# Editing an antibody Fv against an archaeal nucleotidyltransferase domain protein

The target is a polymerase beta nucleotidyltransferase domain-containing protein from Archaea.

Target sequence: MNREIEQLTKHFLGHLEQTKFFSKIEFVILYGSSLSSYHLDDSDIDLCLYIDGEKKTLSNIRLELLTIFNENLDIQIFQLLPLYVQIEVLKGKVLYVKDEDRIYEIANETIDEFEEFYPFYLEYINR

Starting Fv, with heavy chain (HC) and light chain (LC) each numbered sequentially: VH: EVQLVQSGAEVKKPGASVKVSCKASGYRFYLADFHWVRQAPGQGLEWIGGISFAEGDTYYRRKFQGRVTMTADTSTSTVYMELSSLRSEDTAVYYCARSKIKIFFLLFPFGYWGQGTLVTVSS VL: DVQVTQSPSSLSASVGDRVTITCRSSQSNTDDDGGSRLSWYLHKPGKAPQLLIYDNSRRASGVPDRFSGSGSGTDFTLTISSLQPEDFATYYCLQHHEYTDTFGQGTKVEIK

The two are predicted to dock like this:
């Protein structure tokens, strides 16, 4: 992770800790091209948060977070992402975790869900 | 449930090659790594290497680098290990094992094992 | 390559005994994100190895609660609180690193 990205994510976490949402955040993960040592300056930094709450309120929380933080950050909510993106998020760098048992549980559930549905769906579509 | 079924026992002469198969059944192999582990007579378990099932990326213990090749056939849900230039000390039971794919912070164990394949190398 | 050393190499015990097996890994100059993670396996002749403990301390499904794991960094312990007749076997730790997995040499638990 390059120095600029490291500084931006540390700053993000510091501000995030001051928001009303922080107590509900189970993890924060940096993913996508932001992990590459070849990250270009004009690319958004992809961050994914897992926030305890009902799906119907998470979109509003995401929009509020995007209002609070600068436009260099692409903030996503884990529960709102498609399964294949959730798998890619889990391969990223964990910046914050509240409870290791919880993130392990979420990871296992996500992997299991992907394995149950995706091979059947893929086979059906690719016939 | 996930099951790993290996090919049958093999008898080989020194200098030959052996190819052991491991067929996976069940729904939890798409995001999986497969591993090969052996136990020679009177010895402990020895990890040989692994392969990412969907991607085919391989990683081998240095001792076996250059003699081992692992491949995956996603269409038949089968992984293979080929060990070349066999020596008498390669006589062992060879196991395949499966883990979930590595996730950066989380490492998953070898939760499922094949029944083992005896490979005997003798003159 | 990482080296993993189990202690003891063998032990004799009676049913009901508390058994402790240790596993120590060498530290190479590898990345330390997520740290070293370790799993424990039971192996009986003629059978496939069986997972007991993963992620240092988590019991696998169906494993009795007399089995417990602890430790972090380079030092790890498997404890059997009250040995049962079916527990006489060889136990292995497996050190998980990024792309390298290394077994300890094994600990044979024999009936006294």
């Amino acid at each position: 992770m390059n120095r600029e990205i490291e500084q931006l994510t540390k700053h993000f976490l510091g501000h995030l800790e001051q928001t009303k949402f922080f107590s509900k955040i189970e993890f924060v993960i940096l993913y996508g091209s932001s992990l590459s040592s070849y990250h270009l300056d004009d690319s958004d930094i992809d961050l994914c948060l897992y926030i305890d709450g009902e799906k119907k309120t998470l979109s509003n929380i995401r929009l509020e977070l995007l209002t609070i933080f600068n436009e260099n950050l692409d903030i996503q909510i884990f529960q709102l992402l498609p399964l294949y993106v959730q798998i890619e998020v889990l391969k990223g760098k964990v910046l914050y975790v509240k409870d290791e048992d919880r993130i392990y549980e979420i990871a296992n559930e996500t992997i299991d869900e992907f394995e149950e549905f995706y091979p059947f769906y893929l086979e059906y579509i690719n016939r | 449930e996930v099951q790993l079924v290996q090919s049958g026992a093999e008898v080989k002469k020194p200098g030959a090659s052996v190819k052991v198969s491991c067929k996976a059944s069940g729904y939890r192999f798409y995001l999986a790594d497969f591993h090969w582990v052996r136990q020679a007579p009177g010895q402990g378990l020895e990890w040989i290497g692994g392969i990412s099932f969907a991607e085919g990326d391989t990683y081998y213990r240095r001792k076996f680098q250059g003699r081992v090749t692992m491949t995956a056939d996603t269409s038949t849900s089968t992984v293979y290990m080929e060990l070349s230039s066999l020596r008498s000390e390669d006589t062992a039971v060879y196991y395949c094992a499966r883990s979930k794919i590595k996730i950066f912070f989380l490492l998953f164990p070898f939760g499922y094992w094949g029944q083992g394949t005896l490979v005997t190398v003798s003159s | 390559d990482v080296q993993v050393t189990q202690s003891p190499s063998s032990l004799s015990a009676s049913v009901g005994d508390r058994v402790t097996i240790t596993c120590r890994s060498s530290q190479s100059n590898t990345d330390d994100d997520g740290g070293s993670r370790l799993s424990w396996y039971l192996h009986k002749p003629g059978k496939a190895p069986q997972l007991l403990i993963y992620d240092n301390s988590r019991r696998a499904s169906g494993v009795p609660d007399r089995f417990s794991g602890s430790g972090s960094g380079t030092d790890f312990t498997l404890t059997i609180s009250s040995l049962q007749p079916e527990d006489f076997a060889t136990y292995y730790c497996l050190q998980h690193h990024e792309y390298t997995d290394t077994f300890g040499q094994g600990t044979k638990v024999e009936i006294k």

Every structure here, and every gain, loss or tie in binding, is a computed estimate rather than a measurement.

## HC F104I

HC F104I is predicted to make little difference to binding. In CDR-H3, HC Phe104 rests against target Lys93, while isoleucine finds no steady partner. That contact appears to be dispensable, and the starting Fv remains the working design.

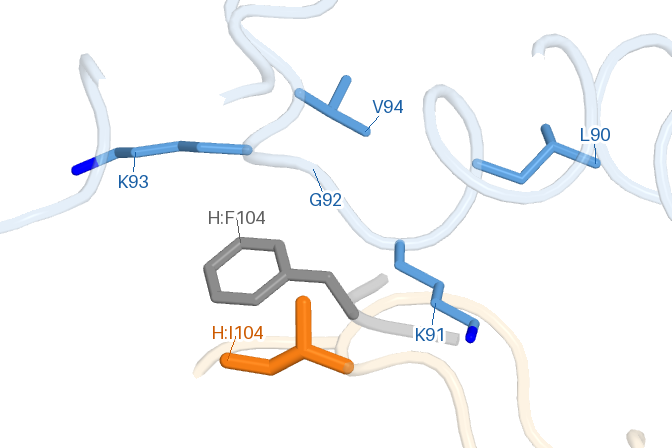
HC F104I near target Lys93 and Val94, with the old side chain gray, the new one orange and target residues blue. Only one of the repeated predictions is pictured each time, with dashes for its possible hydrogen bonds; the text counts only contacts that most of the models share.

## HC L106I

Placed in the working design, HC L106I leaves predicted binding about where it was. Leucine and isoleucine both lie against target Ile103 and Tyr104. They are equally large and similarly hydrophobic, so moving the branch point seems to offer this patch nothing new. Leucine stays.

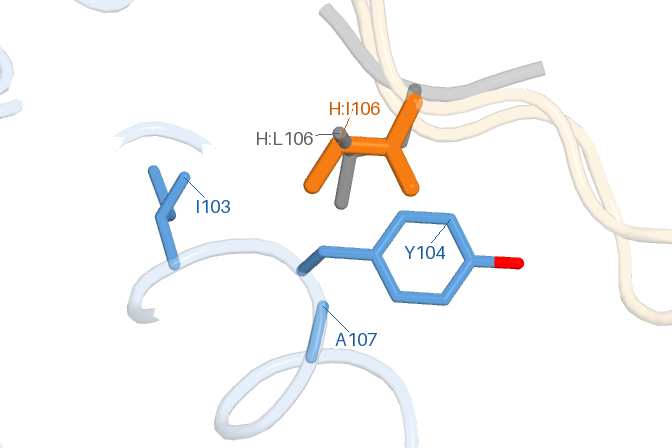
HC L106I beside target Ile103, Tyr104 and Ala107.

## HC F104L

With HC F104L, the complex is expected to be about as stable as before. Leucine trades the ring's contact with target Lys93 for target Leu90 and Val94. These hydrophobic partners suit it but bring no clear benefit, again suggesting a tolerant position. The edit is not kept.

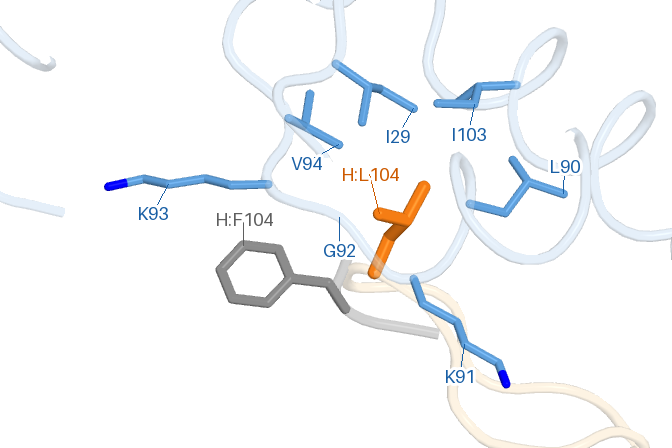
HC F104L among target Leu90, Lys93 and Val94.

## HC F29I with LC R37Y

When HC F29I and LC R37Y enter the working design together, predicted binding declines. Beforehand, HC Phe29 in CDR-H1 only grazes target Glu115, and LC Arg37 in CDR-L1 forms a salt bridge with target Glu100.

The mutant cannot be placed reliably on the target, so its contacts are unknown. Neutral tyrosine cannot replace the salt bridge, which is a plausible cost, but either edit could be responsible. Both are dropped.

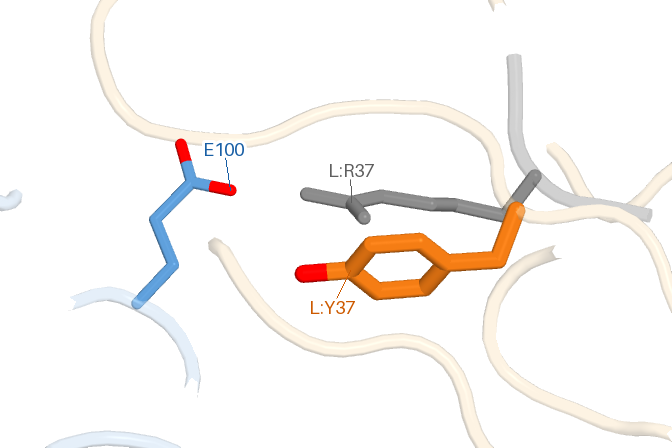
LC R37Y next to target Glu100.

## HC L106F

The modelled interaction of the HC L106F mutant gains strength over the working design. Phenylalanine keeps leucine's contacts with target Ile103 and Tyr104 and also reaches target Leu90 and Ala107. Nearby, HC Phe104 lets go of target Lys93, and HC Phe105 of target Glu100.

Since isoleucine made little difference here, the likely advantage is a larger, flatter side chain that covers more of this hydrophobic surface. HC L106F joins the working design.

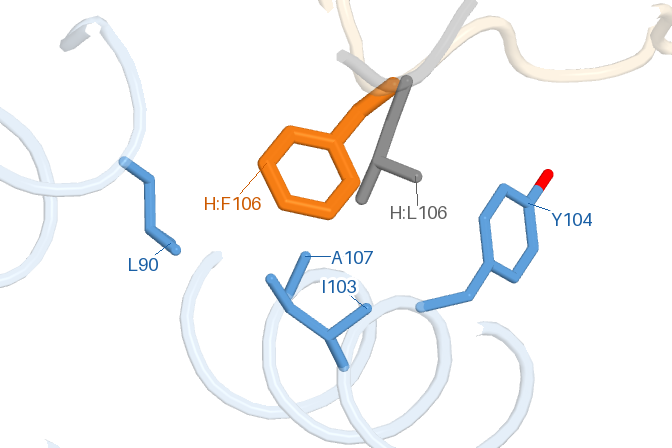
HC L106F with target Leu90, Ile103, Tyr104 and Ala107.

## HC F108L

HC F108L is predicted to make the Fv bind far worse. HC Phe108 in CDR-H3 lies across target Tyr104, Asn108 and Ile111, on successive turns of a helix. With leucine, no dependable binding arrangement emerges. A smaller side chain probably cannot span that stretch, and phenylalanine is retained.

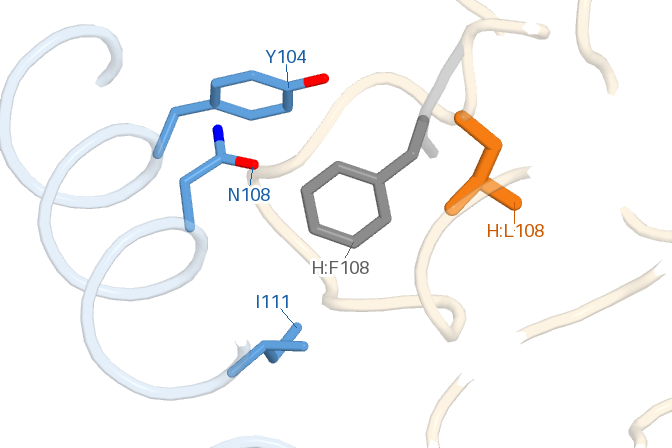
HC F108L laid onto the earlier design's pose, with target Tyr104, Asn108 and Ile111.

## HC K100Q

In the working design, HC K100Q shifts predicted binding unfavorably. HC Lys100 in CDR-H3 forms a salt bridge with target Asp112, hydrogen-bonds to target Asn108, and leans on both that asparagine and target Ile111. Glutamine, shorter and uncharged, merely brushes the isoleucine.

Some contacts appear elsewhere, but the loop loses others, including the backbone hydrogen bond from HC Leu107 to target Tyr104. Lysine's reach and charge seem to help seat CDR-H3, so it stays.

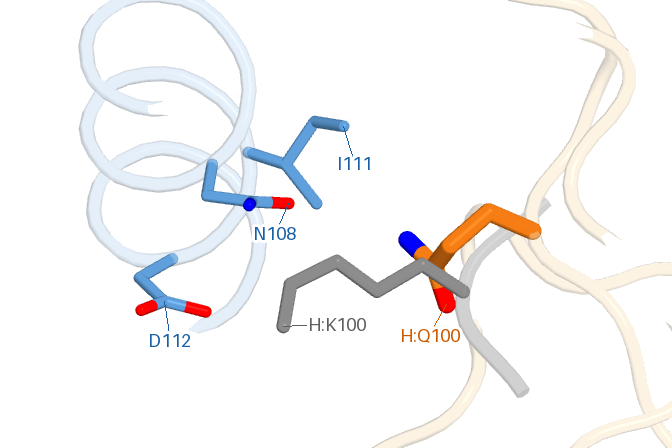
HC K100Q facing target Asn108, Ile111 and Asp112.

## LC Y54A

If the Fv acquires LC Y54A, the complex is expected to be far less stable. LC Tyr54 is a framework residue with no steady target contact, and the mutant's placement is uncertain, so contacts do not explain the loss. The ring may support the neighboring binding loops. The edit is discarded.

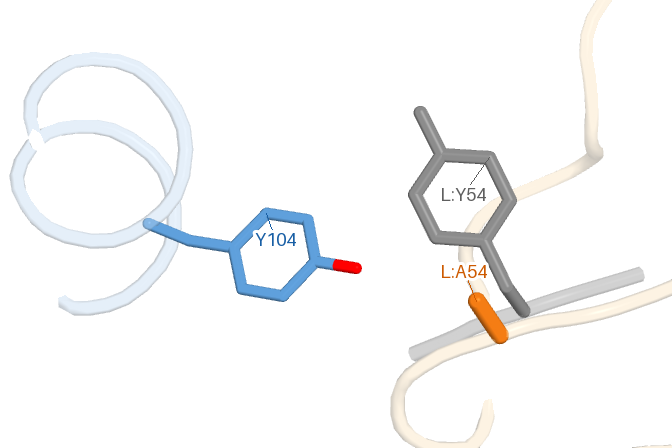
LC Y54A in the vicinity of target Tyr104.

## HC R28F

When HC R28F is introduced, computed binding weakens. In the working design, HC Arg28 in CDR-H1 makes only glancing contact with target Glu115. Phenylalanine settles against target Glu115 and Pro119, and HC Arg98 gains a salt bridge to that glutamate.

However, HC Tyr30 and HC Leu31 both lose their backbone hydrogen bonds to target Glu115. Those bonds may be worth more than the added contacts. The working design is unchanged.

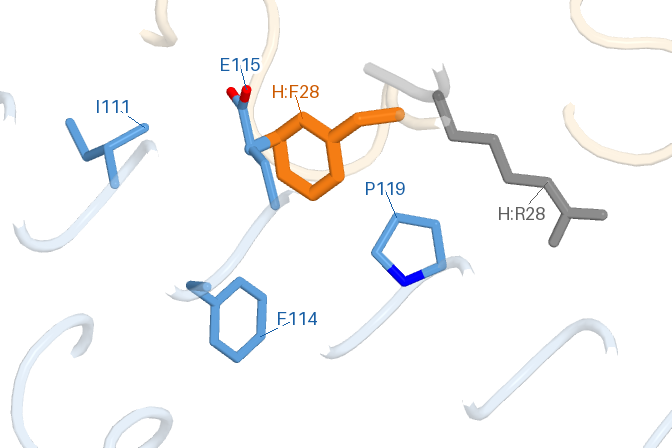
HC R28F near target Phe114, Glu115 and Pro119.

## HC Y30L

The HC Y30L mutant makes a weaker predicted interaction than the working design. HC Tyr30 sets its ring against target Tyr118 while its backbone hydrogen-bonds to target Glu115. The leucine version yields no trustworthy structure of the complex. Aromatic packing may help hold CDR-H1 in position, and tyrosine is kept.

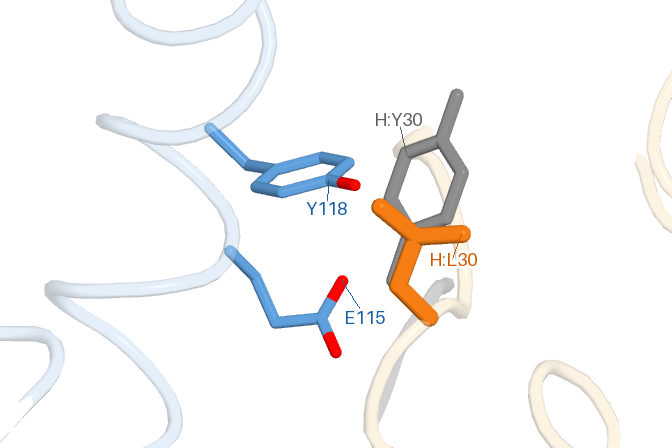
HC Y30L beside target Glu115 and Tyr118.

## HC R28W with LC D55V

Together, HC R28W and LC D55V are predicted to make the Fv bind better. Where HC Arg28 hardly reaches target Glu115, tryptophan spreads over target Glu115, Tyr118 and Pro119. Unlike phenylalanine, it does so with the neighboring backbone hydrogen bonds intact.

In CDR-L2, LC Asp55 touches target Tyr104 but sits close to another negative charge, target Asp101. Valine removes that likely repulsion and packs against target Glu100 and Tyr104, while LC Arg37 gains a hydrogen bond to the same tyrosine. This mutant alone cannot divide the credit, and both edits are carried forward.

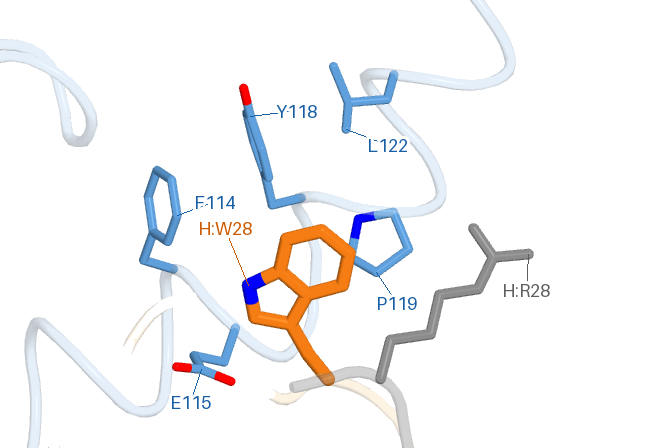
HC R28W with target Glu115, Tyr118 and Pro119.

## LC V55D

Restoring aspartate with LC V55D shifts predicted binding sharply downward. Valine's packing against target Glu100 and Tyr104 shrinks to a faint touch on the tyrosine. HC Phe105 loses its backbone hydrogen bond to target Tyr104, and HC Phe106 loses target Leu90. New contacts, including a salt bridge from LC Arg58 to target Asp101, do not compensate.

Because HC Trp28 is still present, this mutant isolates the value of LC Val55, which stays. An acidic patch of the target probably accepts a small hydrophobic group more readily than another carboxylate.

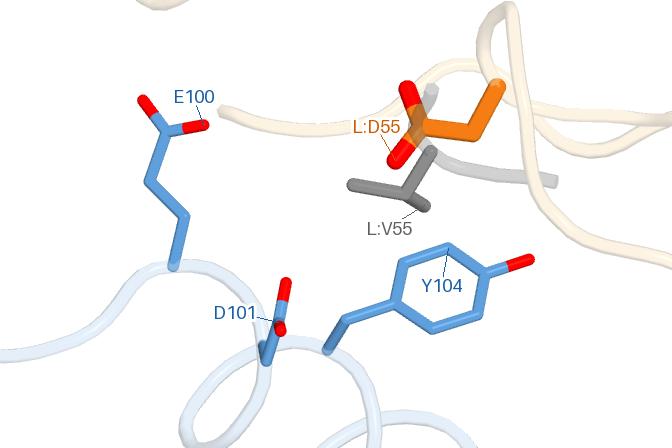
LC V55D facing target Glu100, Asp101 and Tyr104.

## HC I103L

With HC I103L, the complex is expected to be more stable. HC Ile103 in CDR-H3 contacts target Lys91, whereas leucine contacts target Leu90, and HC Phe104 regains target Lys93. The side chain is no larger, so shape is the likely cause: branching farther from the backbone may fit this hydrophobic partner better. The edit enters the working design.

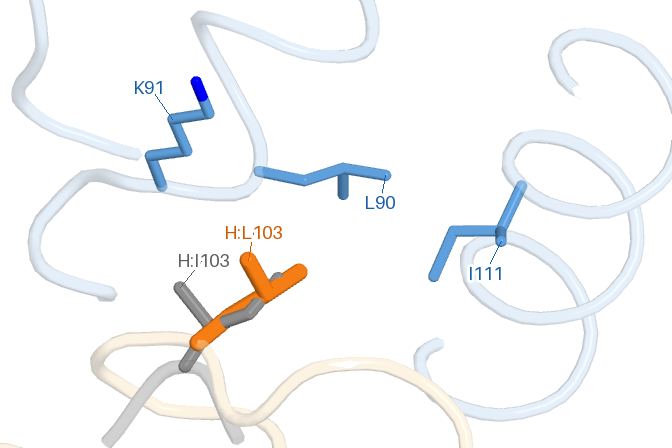
HC I103L near target Leu90, Lys91 and Ile111.

## HC F108M

When HC F108M goes into the working design, predicted binding falls steeply. The edit removes the ring that covers target Tyr104, Asn108 and Ile111, and the mutant has no convincing placement. With flexible methionine faring as poorly as leucine, hydrophobicity alone looks insufficient here. Phenylalanine stays.

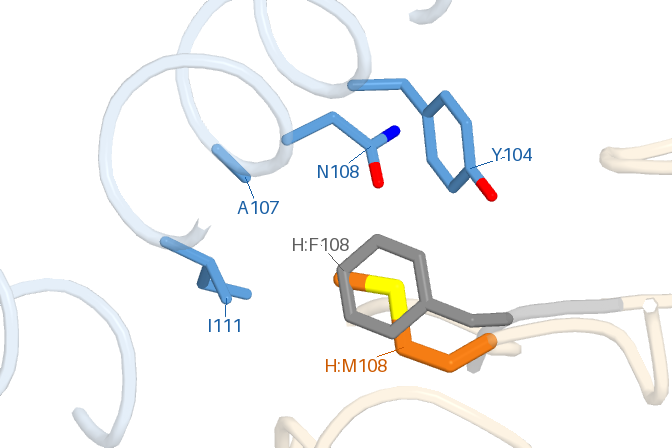
HC F108M alongside target Tyr104, Asn108 and Ile111.

## HC L31Y

The modelled interaction of the HC L31Y mutant is much weaker than that of the working design. HC Leu31 in CDR-H1 nestles among target Ile87, Ile111, Phe114 and Glu115. Tyrosine keeps the backbone hydrogen bond to target Glu115 and reaches target Lys91, but no longer packs against target Ile111 or Glu115. LC Arg58 also loses its salt bridge to target Glu105.

The longer, polar-tipped ring probably fits this site poorly and may nudge the whole Fv. Leucine is retained.

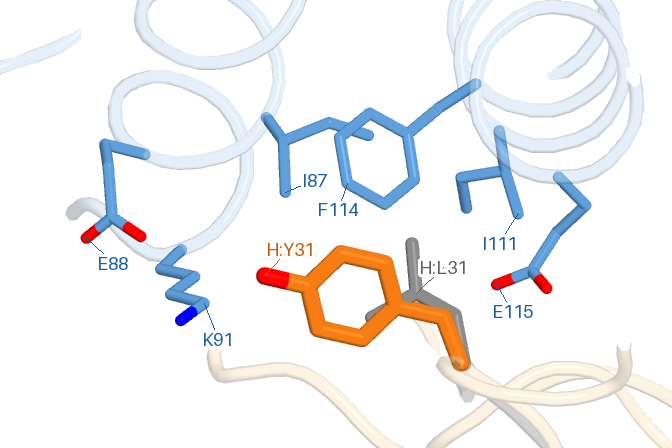
HC L31Y among target Ile87, Lys91, Ile111, Phe114 and Glu115.

## HC F105R

HC F105R is predicted to make binding far worse. HC Phe105 in CDR-H3 covers target Val94, Ile103 and Tyr104, with a backbone hydrogen bond to the tyrosine. Of these, arginine keeps only the valine contact, though it adds a salt bridge to target Glu100. LC Arg37 also stops packing against target Tyr104. The new charge pair apparently cannot repay the lost packing and hydrogen bond, so the edit is dropped.

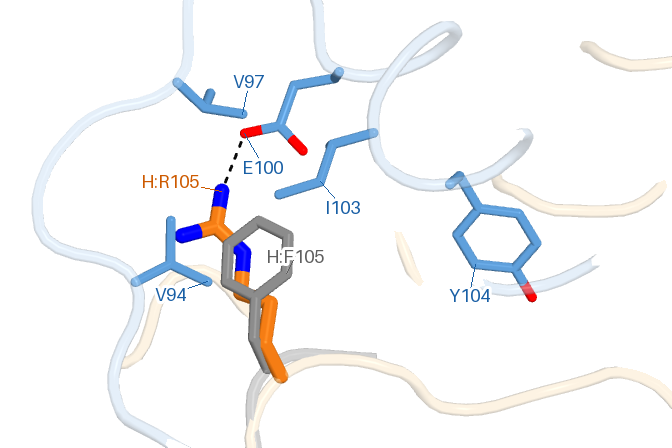
HC F105R with target Val94, Glu100, Ile103 and Tyr104.

## HC R28W, I103L and L106F with LC D55V

The best design overall carries these four edits. It is predicted to bind far better than the starting Fv, with moderate confidence in the modelled interface.

Final sequence: VH: EVQLVQSGAEVKKPGASVKVSCKASGYWFYLADFHWVRQAPGQGLEWIGGISFAEGDTYYRRKFQGRVTMTADTSTSTVYMELSSLRSEDTAVYYCARSKIKLFFFLFPFGYWGQGTLVTVSS VL: DVQVTQSPSSLSASVGDRVTITCRSSQSNTDDDGGSRLSWYLHKPGKAPQLLIYVNSRRASGVPDRFSGSGSGTDFTLTISSLQPEDFATYYCLQHHEYTDTFGQGTKVEIK

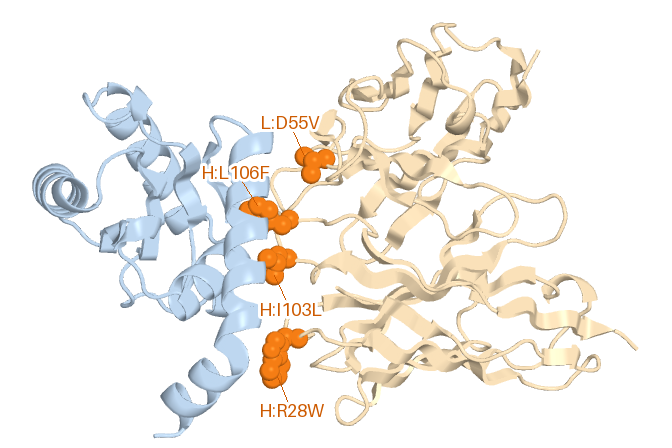
The whole final complex, with the target pale blue, the Fv pale orange and side chains that differ from the start as orange spheres.

## What this target wants from a binder

The predictions favor a hydrophobic CDR-H3 laid over target Leu90, Val94 and the helix face from Ile103 to Ile111. Phenylalanine is preferred at HC 105, 106 and 108, and leucine at HC 103, while HC 104 tolerates either aliphatic replacement tried. HC Lys100 supplies a long, positive side chain for target Asn108 and Asp112.

In CDR-H1, they favor an aromatic HC Tyr30 and a compact HC Leu31, both with backbone hydrogen bonds to target Glu115. HC Trp28 covers target Tyr118 and Pro119, though its own benefit is unproven. The light chain meets an acidic surface, which suits neutral LC Val55 along with LC Arg37 and Arg58, paired with target Glu100 and Glu105 respectively.

The predictions argue against a negative charge at LC 55, a bulky tyrosine at HC 31, and giving up the rings at HC 30, 105 or 108, even for a salt bridge. They also favor keeping framework LC Tyr54, since a residue can matter without steadily touching the target.